Interviewer: The target is a DUF4248 domain-containing protein from Bacteroidales.

Target sequence: MYTNVHSANNYQANLSNRSYGFKELAVLYFPNIAPASASIRLKQWIKDDVELLGSLEETNYHLSNRILTPKQRDLITTTFGSPF

Starting minibinder sequence: SSVEDAIDDMEDFIDDLEEDIESMSADEMIKYIKAASADFIEIQKDPEIKKILKELFDELLEKEPKSPKEAKKLLKKVEKKFVKEILAMEAKKS

A model of the two together, with the target as the first chain:
Amino acid sequence: MYTNVHSANNYQANLSNRSYGFKELAVLYFPNIAPASASIRLKQWIKDDVELLGSLEETNYHLSNRILTPKQRDLITTTFGSPF
Amino acid sequence: SSVEDAIDDMEDFIDDLEEDIESMSADEMIKYIKAASADFIEIQKDPEIKKILKELFDELLEKEPKSPKEAKKLLKKVEKKFVKEILAMEAKKS
């Protein structure tokens, strides 16, 4: 019997090289409020950080995007610290 | 522009609400919209925009939508009314 293979091999557990939902990431930073409210807060953080917003725009990011590429996610988490 | 930003923020917020309520019961949905709209209103800096948003979301909540489908129709109406009100407000300032 291998360890907890079931939970480790769940389709939902493959996070390392996939696109992420913007709201999915926002909820990690702001876990105790409504998910829609979390999105608002993370967008405000991004808007207030001119260097980060510029870096994101170079990757074709727009504030209305609902999906983040791994690079876009990494730019955000490097700037604000890992929410994990 | 600040008008364009407010419209974009509202459209994004409405899309988030529509997505989030899809799996909720009617009671959960009403509580969620009430809490999230209060947060969205609170972050607005312009008191006239706060007033417009409060009136629009209060109107939606008074209708007591019974399903996500009903609520989504009302949310789209709120979005359209907001855009119209914001553009009218901007036109009066010029």
């Amino acid at each position: 019997m291998y360890t907890n293979v079931h939970s480790a091999n769940n389709y939902q557990a493959n996070l390392s090289n996939r696109s992420y939902g913007f709201k999915e990431l926002a909820v990690l930073y702001f876990p105790n409020i409504a998910p829609a409210s979390a999105s608002i807060r993370l967008k405000q953080w991004i808007k207030d950080d001119v260097e980060l917003l510029g870096s994101l725009e170079e990757t074709n990011y727009h504030l209305s995007n609902r999906i983040l590429t791994p690079k876009q996610r990494d730019l955000i988490t490097t700037t604000f610290g890992s929410p994990f | 522009s600040s008008v364009e930003d407010a419209i974009d923020d509202m459209e994004d917020f409405i899309d988030d609400l529509e997505e989030d309520i899809e799996s909720m019961s009617a009671d959960e949905m009403i509580k969620y919209i009430k809490a999230a709209s209060a947060d969205f209103i609170e972050i607005q800096k312009d008191p006239e925009i706060k007033k417009i948003l409060k009136e629009l979301f209060d109107e939606l909540l008074e209708k007591e939508p019974k399903s996500p489908k009903e609520a989504k129709k009302l949310l789209k109406k709120v979005e359209k009314k907001f855009v119209k009100e914001i553009l009218a407000m901007e036109a009066k300032k010029s």

Designer: All structures and outcomes here are computed rather than measured, with each effect judged by comparing predicted interfaces.

Interviewer: What does D12E, in the binder's first helix, do?

Designer: It underperforms the starting design in silico. Binder D12 forms a salt bridge with target K43, and also touches and hydrogen-bonds to S64 in a target loop. Glutamate keeps only the salt bridge, and binder D20 stops packing against target K23. The charge is unchanged, so the extra length is the likely problem.

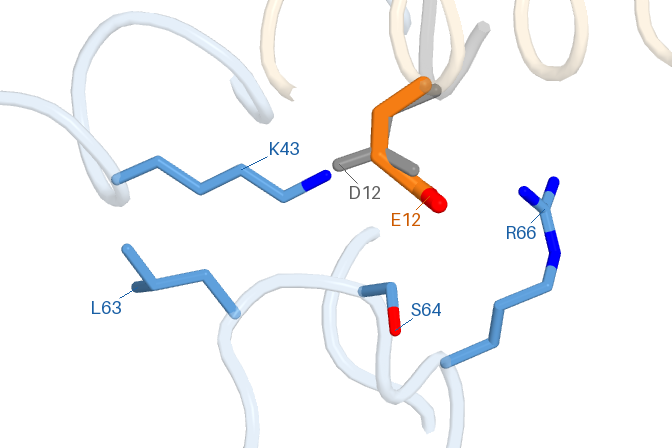
D12E is shown near target K43, S64 and R66, with the old side chain gray, the new one orange and target residues blue. Here and below, any dashes link polar atoms that lie close in one sampled model; the text counts only contacts that most of the models share.

Interviewer: How about D15G/D16E/F40V?

Designer: Predicted affinity is lower. Binder D16 pairs with target K23 and R66 and hydrogen-bonds to target S39, but glutamate loses R66 and S39. In the binder's second helix, V40 still meets target I40, while I43 loses it. Glycine may also weaken the first helix, though these effects can't be separated.

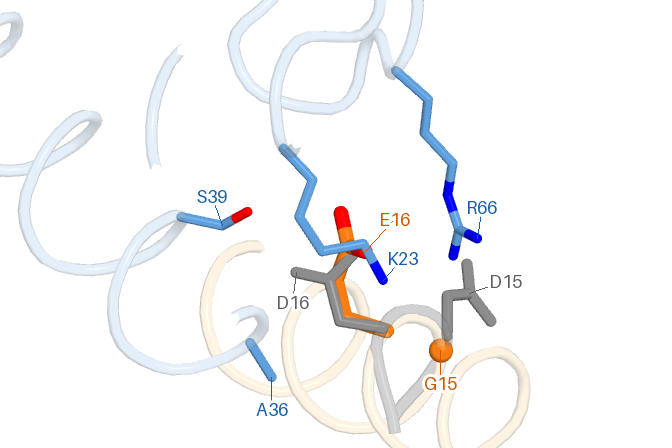
D16E and D15G are shown with target K23, A36, S39 and R66.

Interviewer: And D12N/A36V/I43V?

Designer: This mutant outperforms the start in silico and becomes the parent, the design that further replacements build on. N12 gives up the salt bridge to target K43 but hydrogen-bonds to target R66 and the S64 backbone. In the second helix, binder V36 rests against target A36, which the alanine only grazed, and V43 touches target Q44 as well as I40. A short amide may suit that loop, but no single replacement can take the credit.

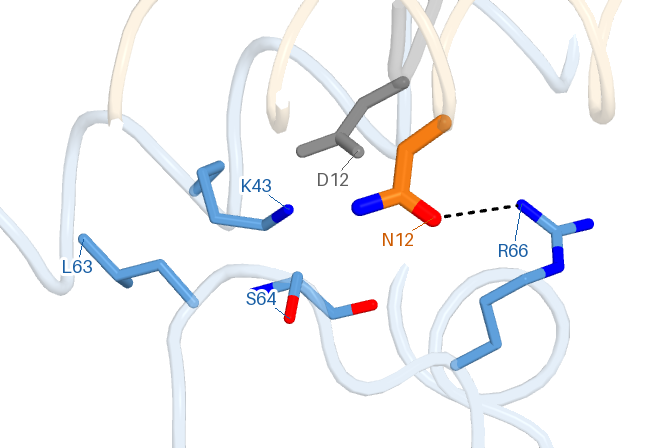
D12N is shown beside target K43, L63, S64 and R66.

Interviewer: What happens with E19W/D20V/Y32W?

Designer: Predicted affinity is far lower, and the binder can't be placed reliably. In the parent, E19 pairs with target K23 and R66, D20 pairs with that same lysine, and D20 and Y32 hydrogen-bond to the target's A36 backbone. Removing the acids probably undoes this polar network.

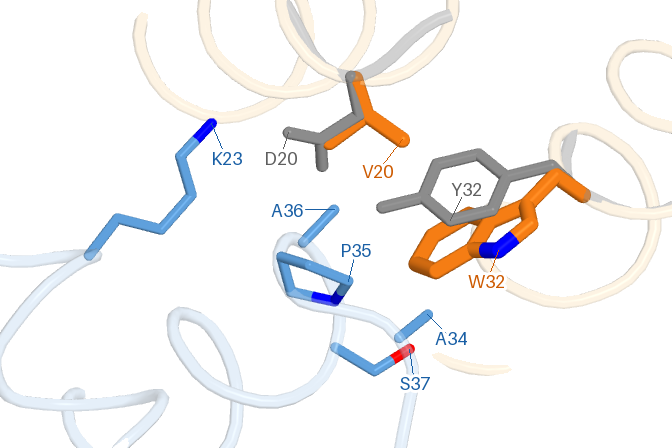
Y32W and D20V are laid onto the parent's pose near target K23, A34, P35 and A36.

Interviewer: How does N12Q/D16E/F40A compare?

Designer: It underperforms in silico. Q12 trades hydrogen bonds with target S64 and R66 for one with K43, E16 lacks the salt bridges to target K23 and R66, and A40 hardly reaches target I40. New contacts from binder D5 and D8 to target L63 apparently don't compensate.

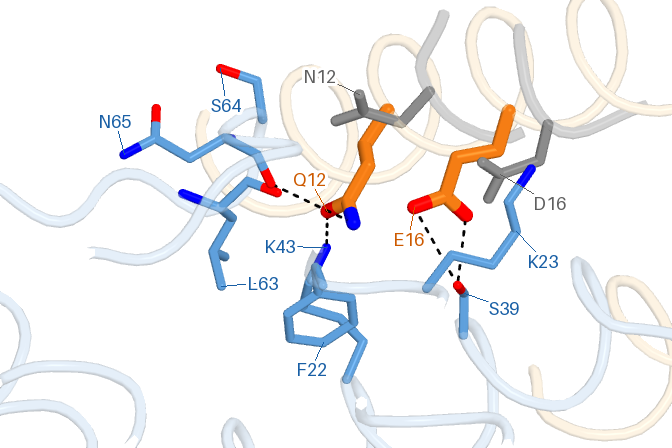
N12Q and D16E appear with target K23, S39, K43 and S64.

Interviewer: What about D15W/D16E/E19L?

Designer: Predicted affinity falls below the parent's. W15 lies against target R66, which the aspartate only brushed, but binder positions 16 and 19 lose their salt bridges to target K23 and R66. Binder N12 also lets go of target S64. The lost polar contacts seem to outweigh the added packing.

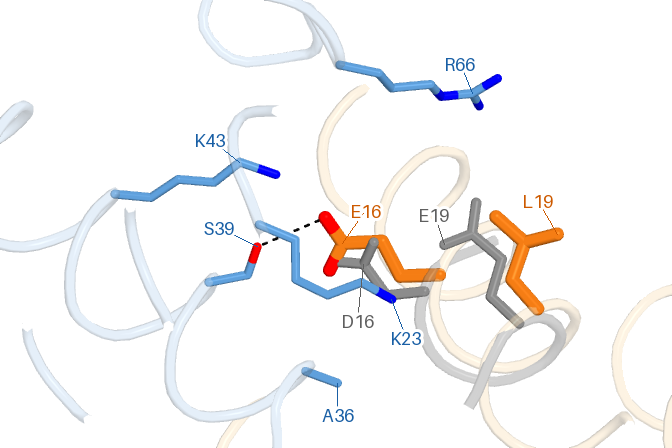
D16E and E19L are drawn with target K23, S39 and R66.

Interviewer: And D15V/D16E/F40W?

Designer: In silico, it underperforms. V15 gains packing with target R66, and W40 meets target I40 as phenylalanine did. However, E16 again lacks the salt bridges, and binder N12 loses its hydrogen bonds to the target loop. D16E is a recurring suspect, although it always comes with other replacements.

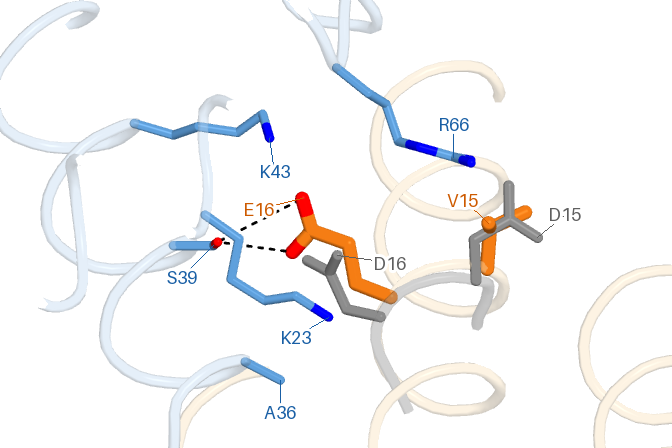
D16E and D15V are shown near target K23, S39 and R66.

Interviewer: What does D9P do?

Designer: It lowers predicted affinity. Binder D9 forms a salt bridge with K47 on a target helix, whereas proline makes no lasting contact. Proline also lacks the backbone hydrogen that helices use for bonding, so it may disturb the first helix.

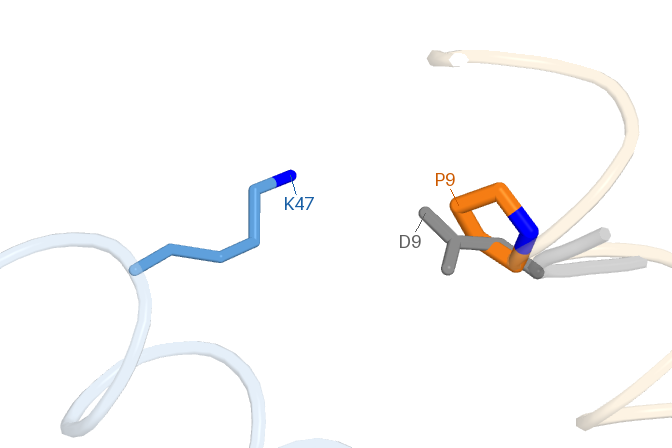
D9P is shown with target K47.

Interviewer: How does N12F/D16P/D20E fare?

Designer: It underperforms by a wide margin in silico, with no dependable binding arrangement. The parent's residues here bond to target K23, A36, S39, S64 and R66. A bulky ring, a proline within the helix and a longer acid could each disrupt that network.

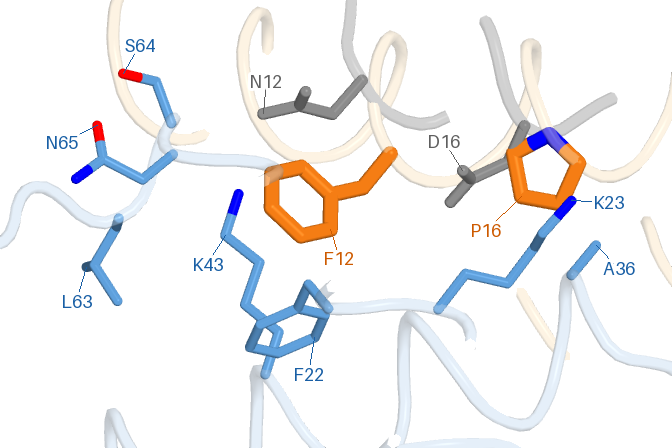
N12F and D16P appear near target K23, A36, K43 and S64.

Interviewer: What about D15Q/Y32K/D39Y?

Designer: Predicted affinity is lower. Binder Y32 covers target A34, P35 and A36, while lysine only skims A34 and loses the backbone hydrogen bond. Y39 reaches target I40 but gives up the aspartate's hydrogen bond to target S37. Q15 gains contact with target R66, which seems too little to offset the second helix's losses.

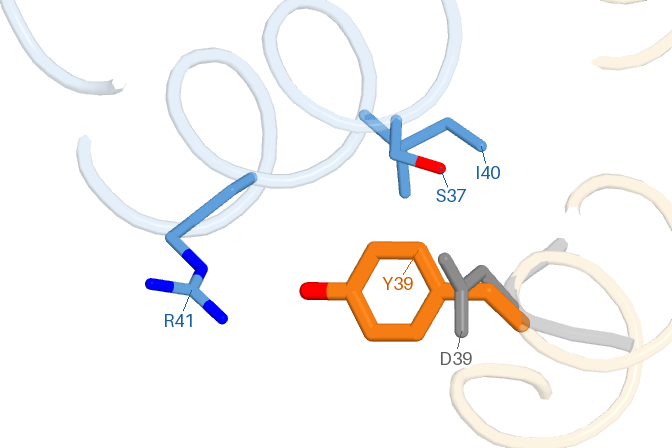
D39Y is drawn beside target S37, I40 and R41.

Interviewer: And D39M alone?

Designer: Predicted affinity is much lower. Methionine touches target S37, I40 and R41, but the hydrogen bond to S37 is gone. As with tyrosine, extra contact seems a poor substitute for a short, hydrogen-bonding acid. The contacts don't explain why this drop is the larger.

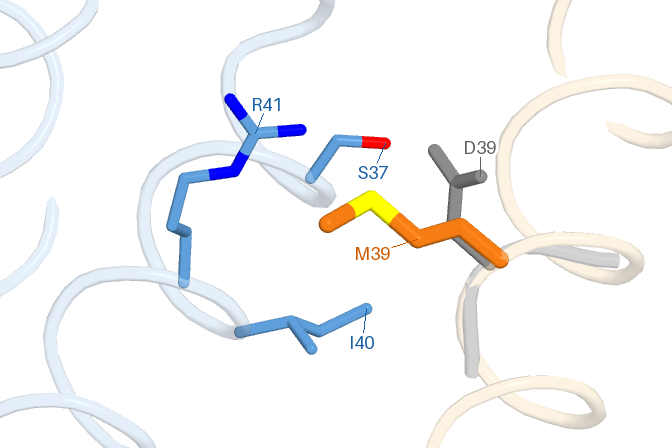
D39M is shown with target S37, I40 and R41.

Interviewer: What comes of F13Y/D20N/V36E?

Designer: The mutant underperforms heavily in silico, and its position on the target is uncertain. In the parent, F13 and V36 make nonpolar contacts with target I40 and A36, where a hydroxyl or a charge may fit poorly. D20N also removes a charge that pairs with target K23.

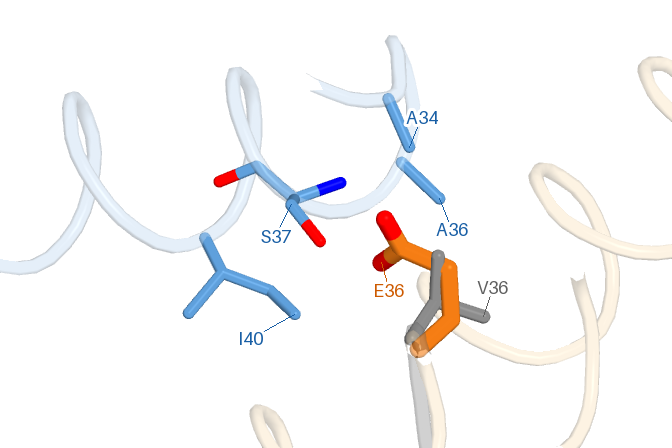
V36E is laid onto the parent's pose near target A34, A36, S37 and I40.

Interviewer: How about E19K/D20F/V43L?

Designer: Predicted affinity is far lower, with no trustworthy pose to inspect. Acids that face target K23 become a positive charge and an aromatic ring, plausibly turning attraction into repulsion. What leucine does near target I40 and Q44 is unknown.

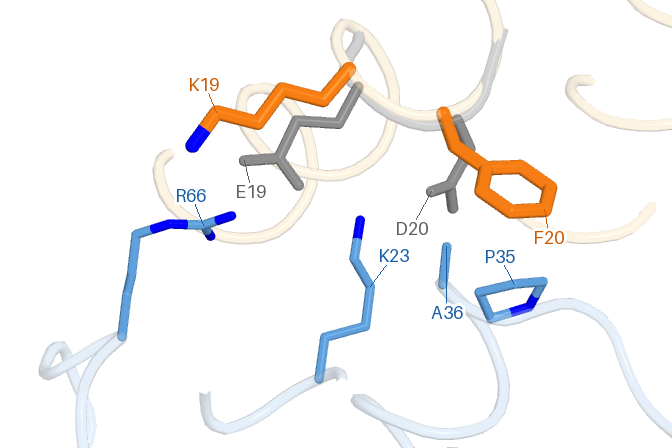
D20F and E19K are laid onto the parent's pose beside target K23, A36 and R66.

Interviewer: And D20N/F40L/V43A?

Designer: This one greatly underperforms in silico and can't be positioned with confidence either. Asparagine keeps roughly the shape of binder D20 without its charge, while the other replacements shrink the side chains around target I40. Either change could be responsible.

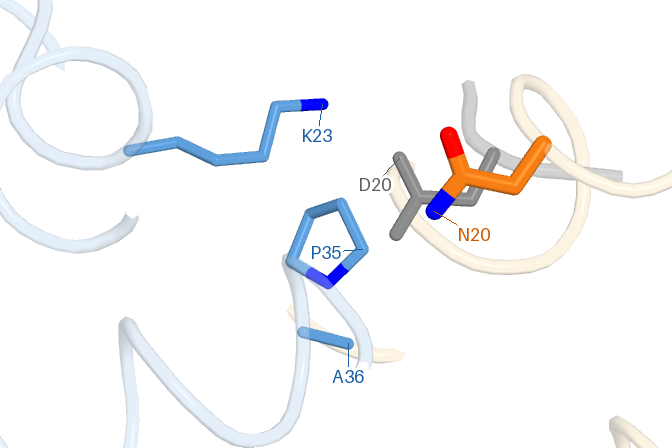
D20N appears with target K23, P35 and A36.

Interviewer: What does D15L do?

Designer: Predicted affinity is higher, and this mutant becomes the parent. Leucine, in the first helix, settles against target R66, which aspartate scarcely touched. Arginine has a nonpolar stretch below its charged tip, so packing is a plausible reason. Tryptophan, valine and glutamine also pack here, but their accompanying replacements may mask any benefit.

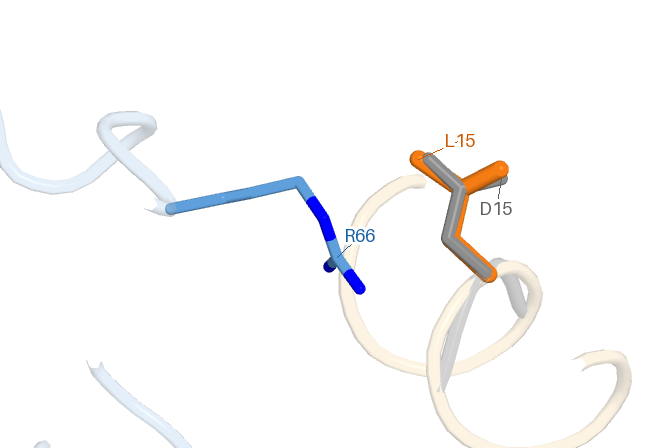
D15L is shown beside target R66.

Interviewer: How does E19M/D20S/Y32S compare?

Designer: It underperforms the new parent severely in silico, and no reliable complex emerges. The likely costs are the salt bridges from binder E19 and D20 and the ring that covers target A34, P35 and A36.

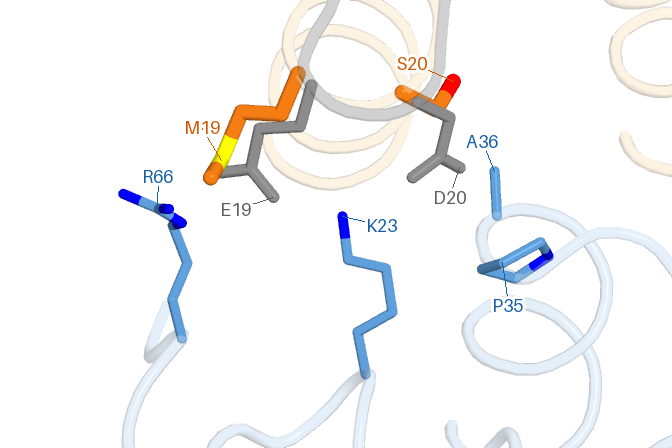
E19M and D20S are drawn with target K23, P35, A36 and R66.

Interviewer: What about D16G?

Designer: Predicted affinity is far lower. Glycine retains a backbone hydrogen bond to target K23 but loses the salt bridges to target K23 and R66, the hydrogen bond to S39 and the packing. Binder D8, N12 and L15 also lose contacts with the target loop, suggesting that D16 helps hold this whole stretch in place.

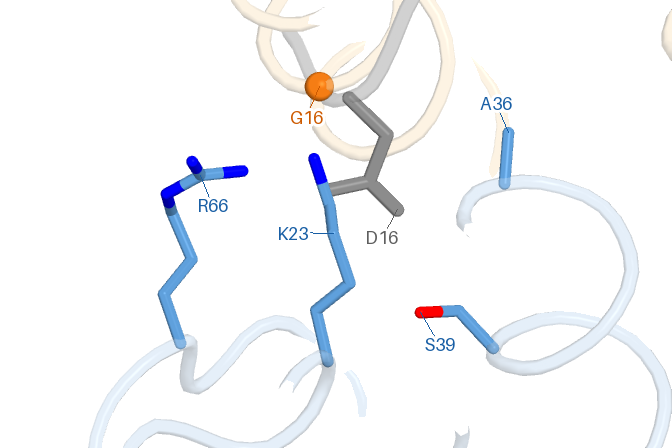
D16G is shown near target K23, A36, S39 and R66.

Interviewer: And D5E/A35T/D46S?

Designer: It outperforms the parent in silico, and all three replacements carry forward. Binder D5 has no persistent contact, whereas E5 lies against target K47 and forms a salt bridge, presumably thanks to its longer reach. Binder positions 35, in the second helix, and 46, in a loop, make no stable target contact before or after. E5 is the visible explanation, but its effect isn't isolated.

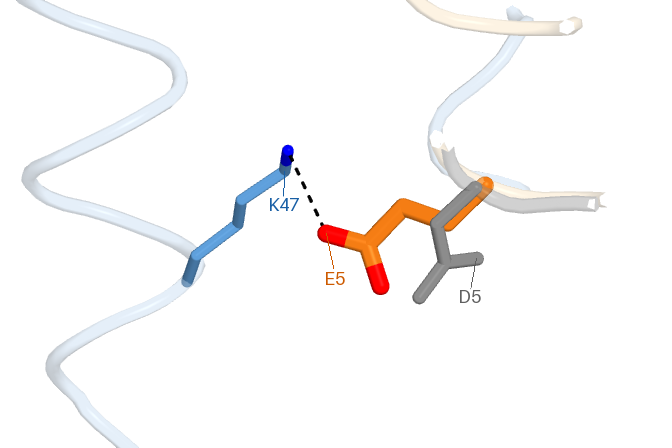
D5E appears beside target K47.

Interviewer: What happens with D8L/E19Y/Y32M?

Designer: Predicted affinity is much lower. L8 still touches target S64, but Y19 loses the salt bridges to target K23 and R66. M32 keeps only target A34, giving up P35, A36 and the backbone hydrogen bond. Those losses probably account for the drop.

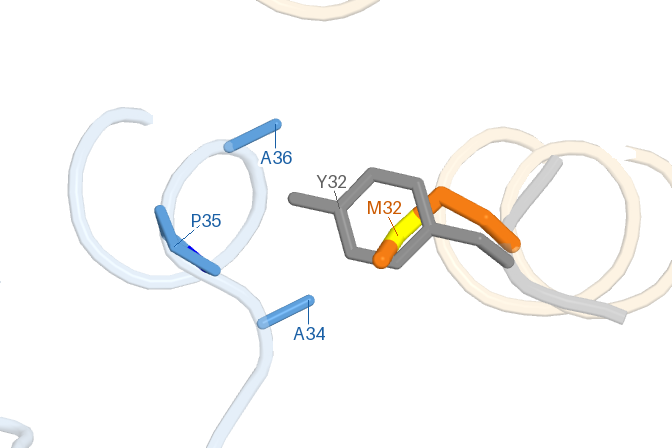
Y32M is shown with target A34, P35 and A36.

Interviewer: Which design is best overall?

Designer: The one carrying D5E/D12N/D15L/A35T/A36V/I43V/D46S. Its predicted affinity is far higher than the starting design's, and its interface is modelled with confidence.

Final sequence: SSVEEAIDDMENFILDLEEDIESMSADEMIKYIKTVSADFIEVQKSPEIKKILKELFDELLEKEPKSPKEAKKLLKKVEKKFVKEILAMEAKKS

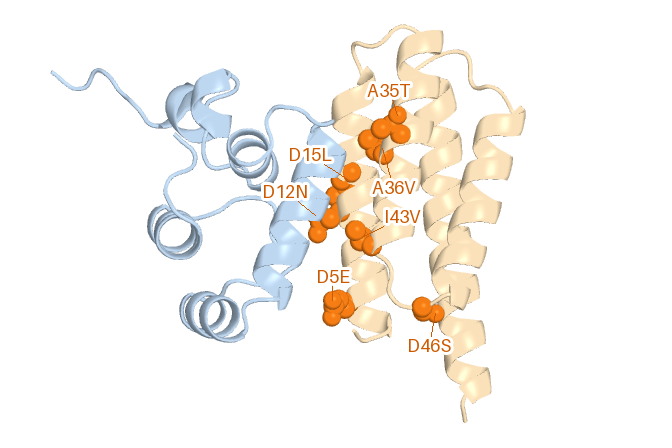
The final complex is shown with the target pale blue, the binder pale orange and side chains that differ from the start as orange spheres.

Interviewer: What does this target want from a binder?

Designer: The predictions favor a first helix that presents acids to the target's basic residues. Binder D16 and E19 pair with target K23 and R66, binder D20 with target K23, and binder E5 and D9 with target K47. Single replacements support D16 and D9 directly. D20 is never changed alone, but every mutant lacking it loses a reliable pose. Length seems to matter as well as charge, with aspartate favored at binder position 16 and asparagine at 12, facing target S64 and R66. At 15, a leucine against target R66 is preferred to another acid.

On the second helix, the predictions favor tyrosine at 32 over target A34, P35 and A36, valine at 36 beside it, and aspartate at 39 to hydrogen-bond with target S37. Binder F13, F40 and V43 provide nonpolar cover for target I40, though the evidence for them comes from combined replacements.

They disfavor proline in the first helix, glycine at 16, longer side chains at 12 and 16, and removing the acids at 19 and 20. They also disfavor trading the polar contact at 39 for bulk, even when the larger side chain touches more of the target.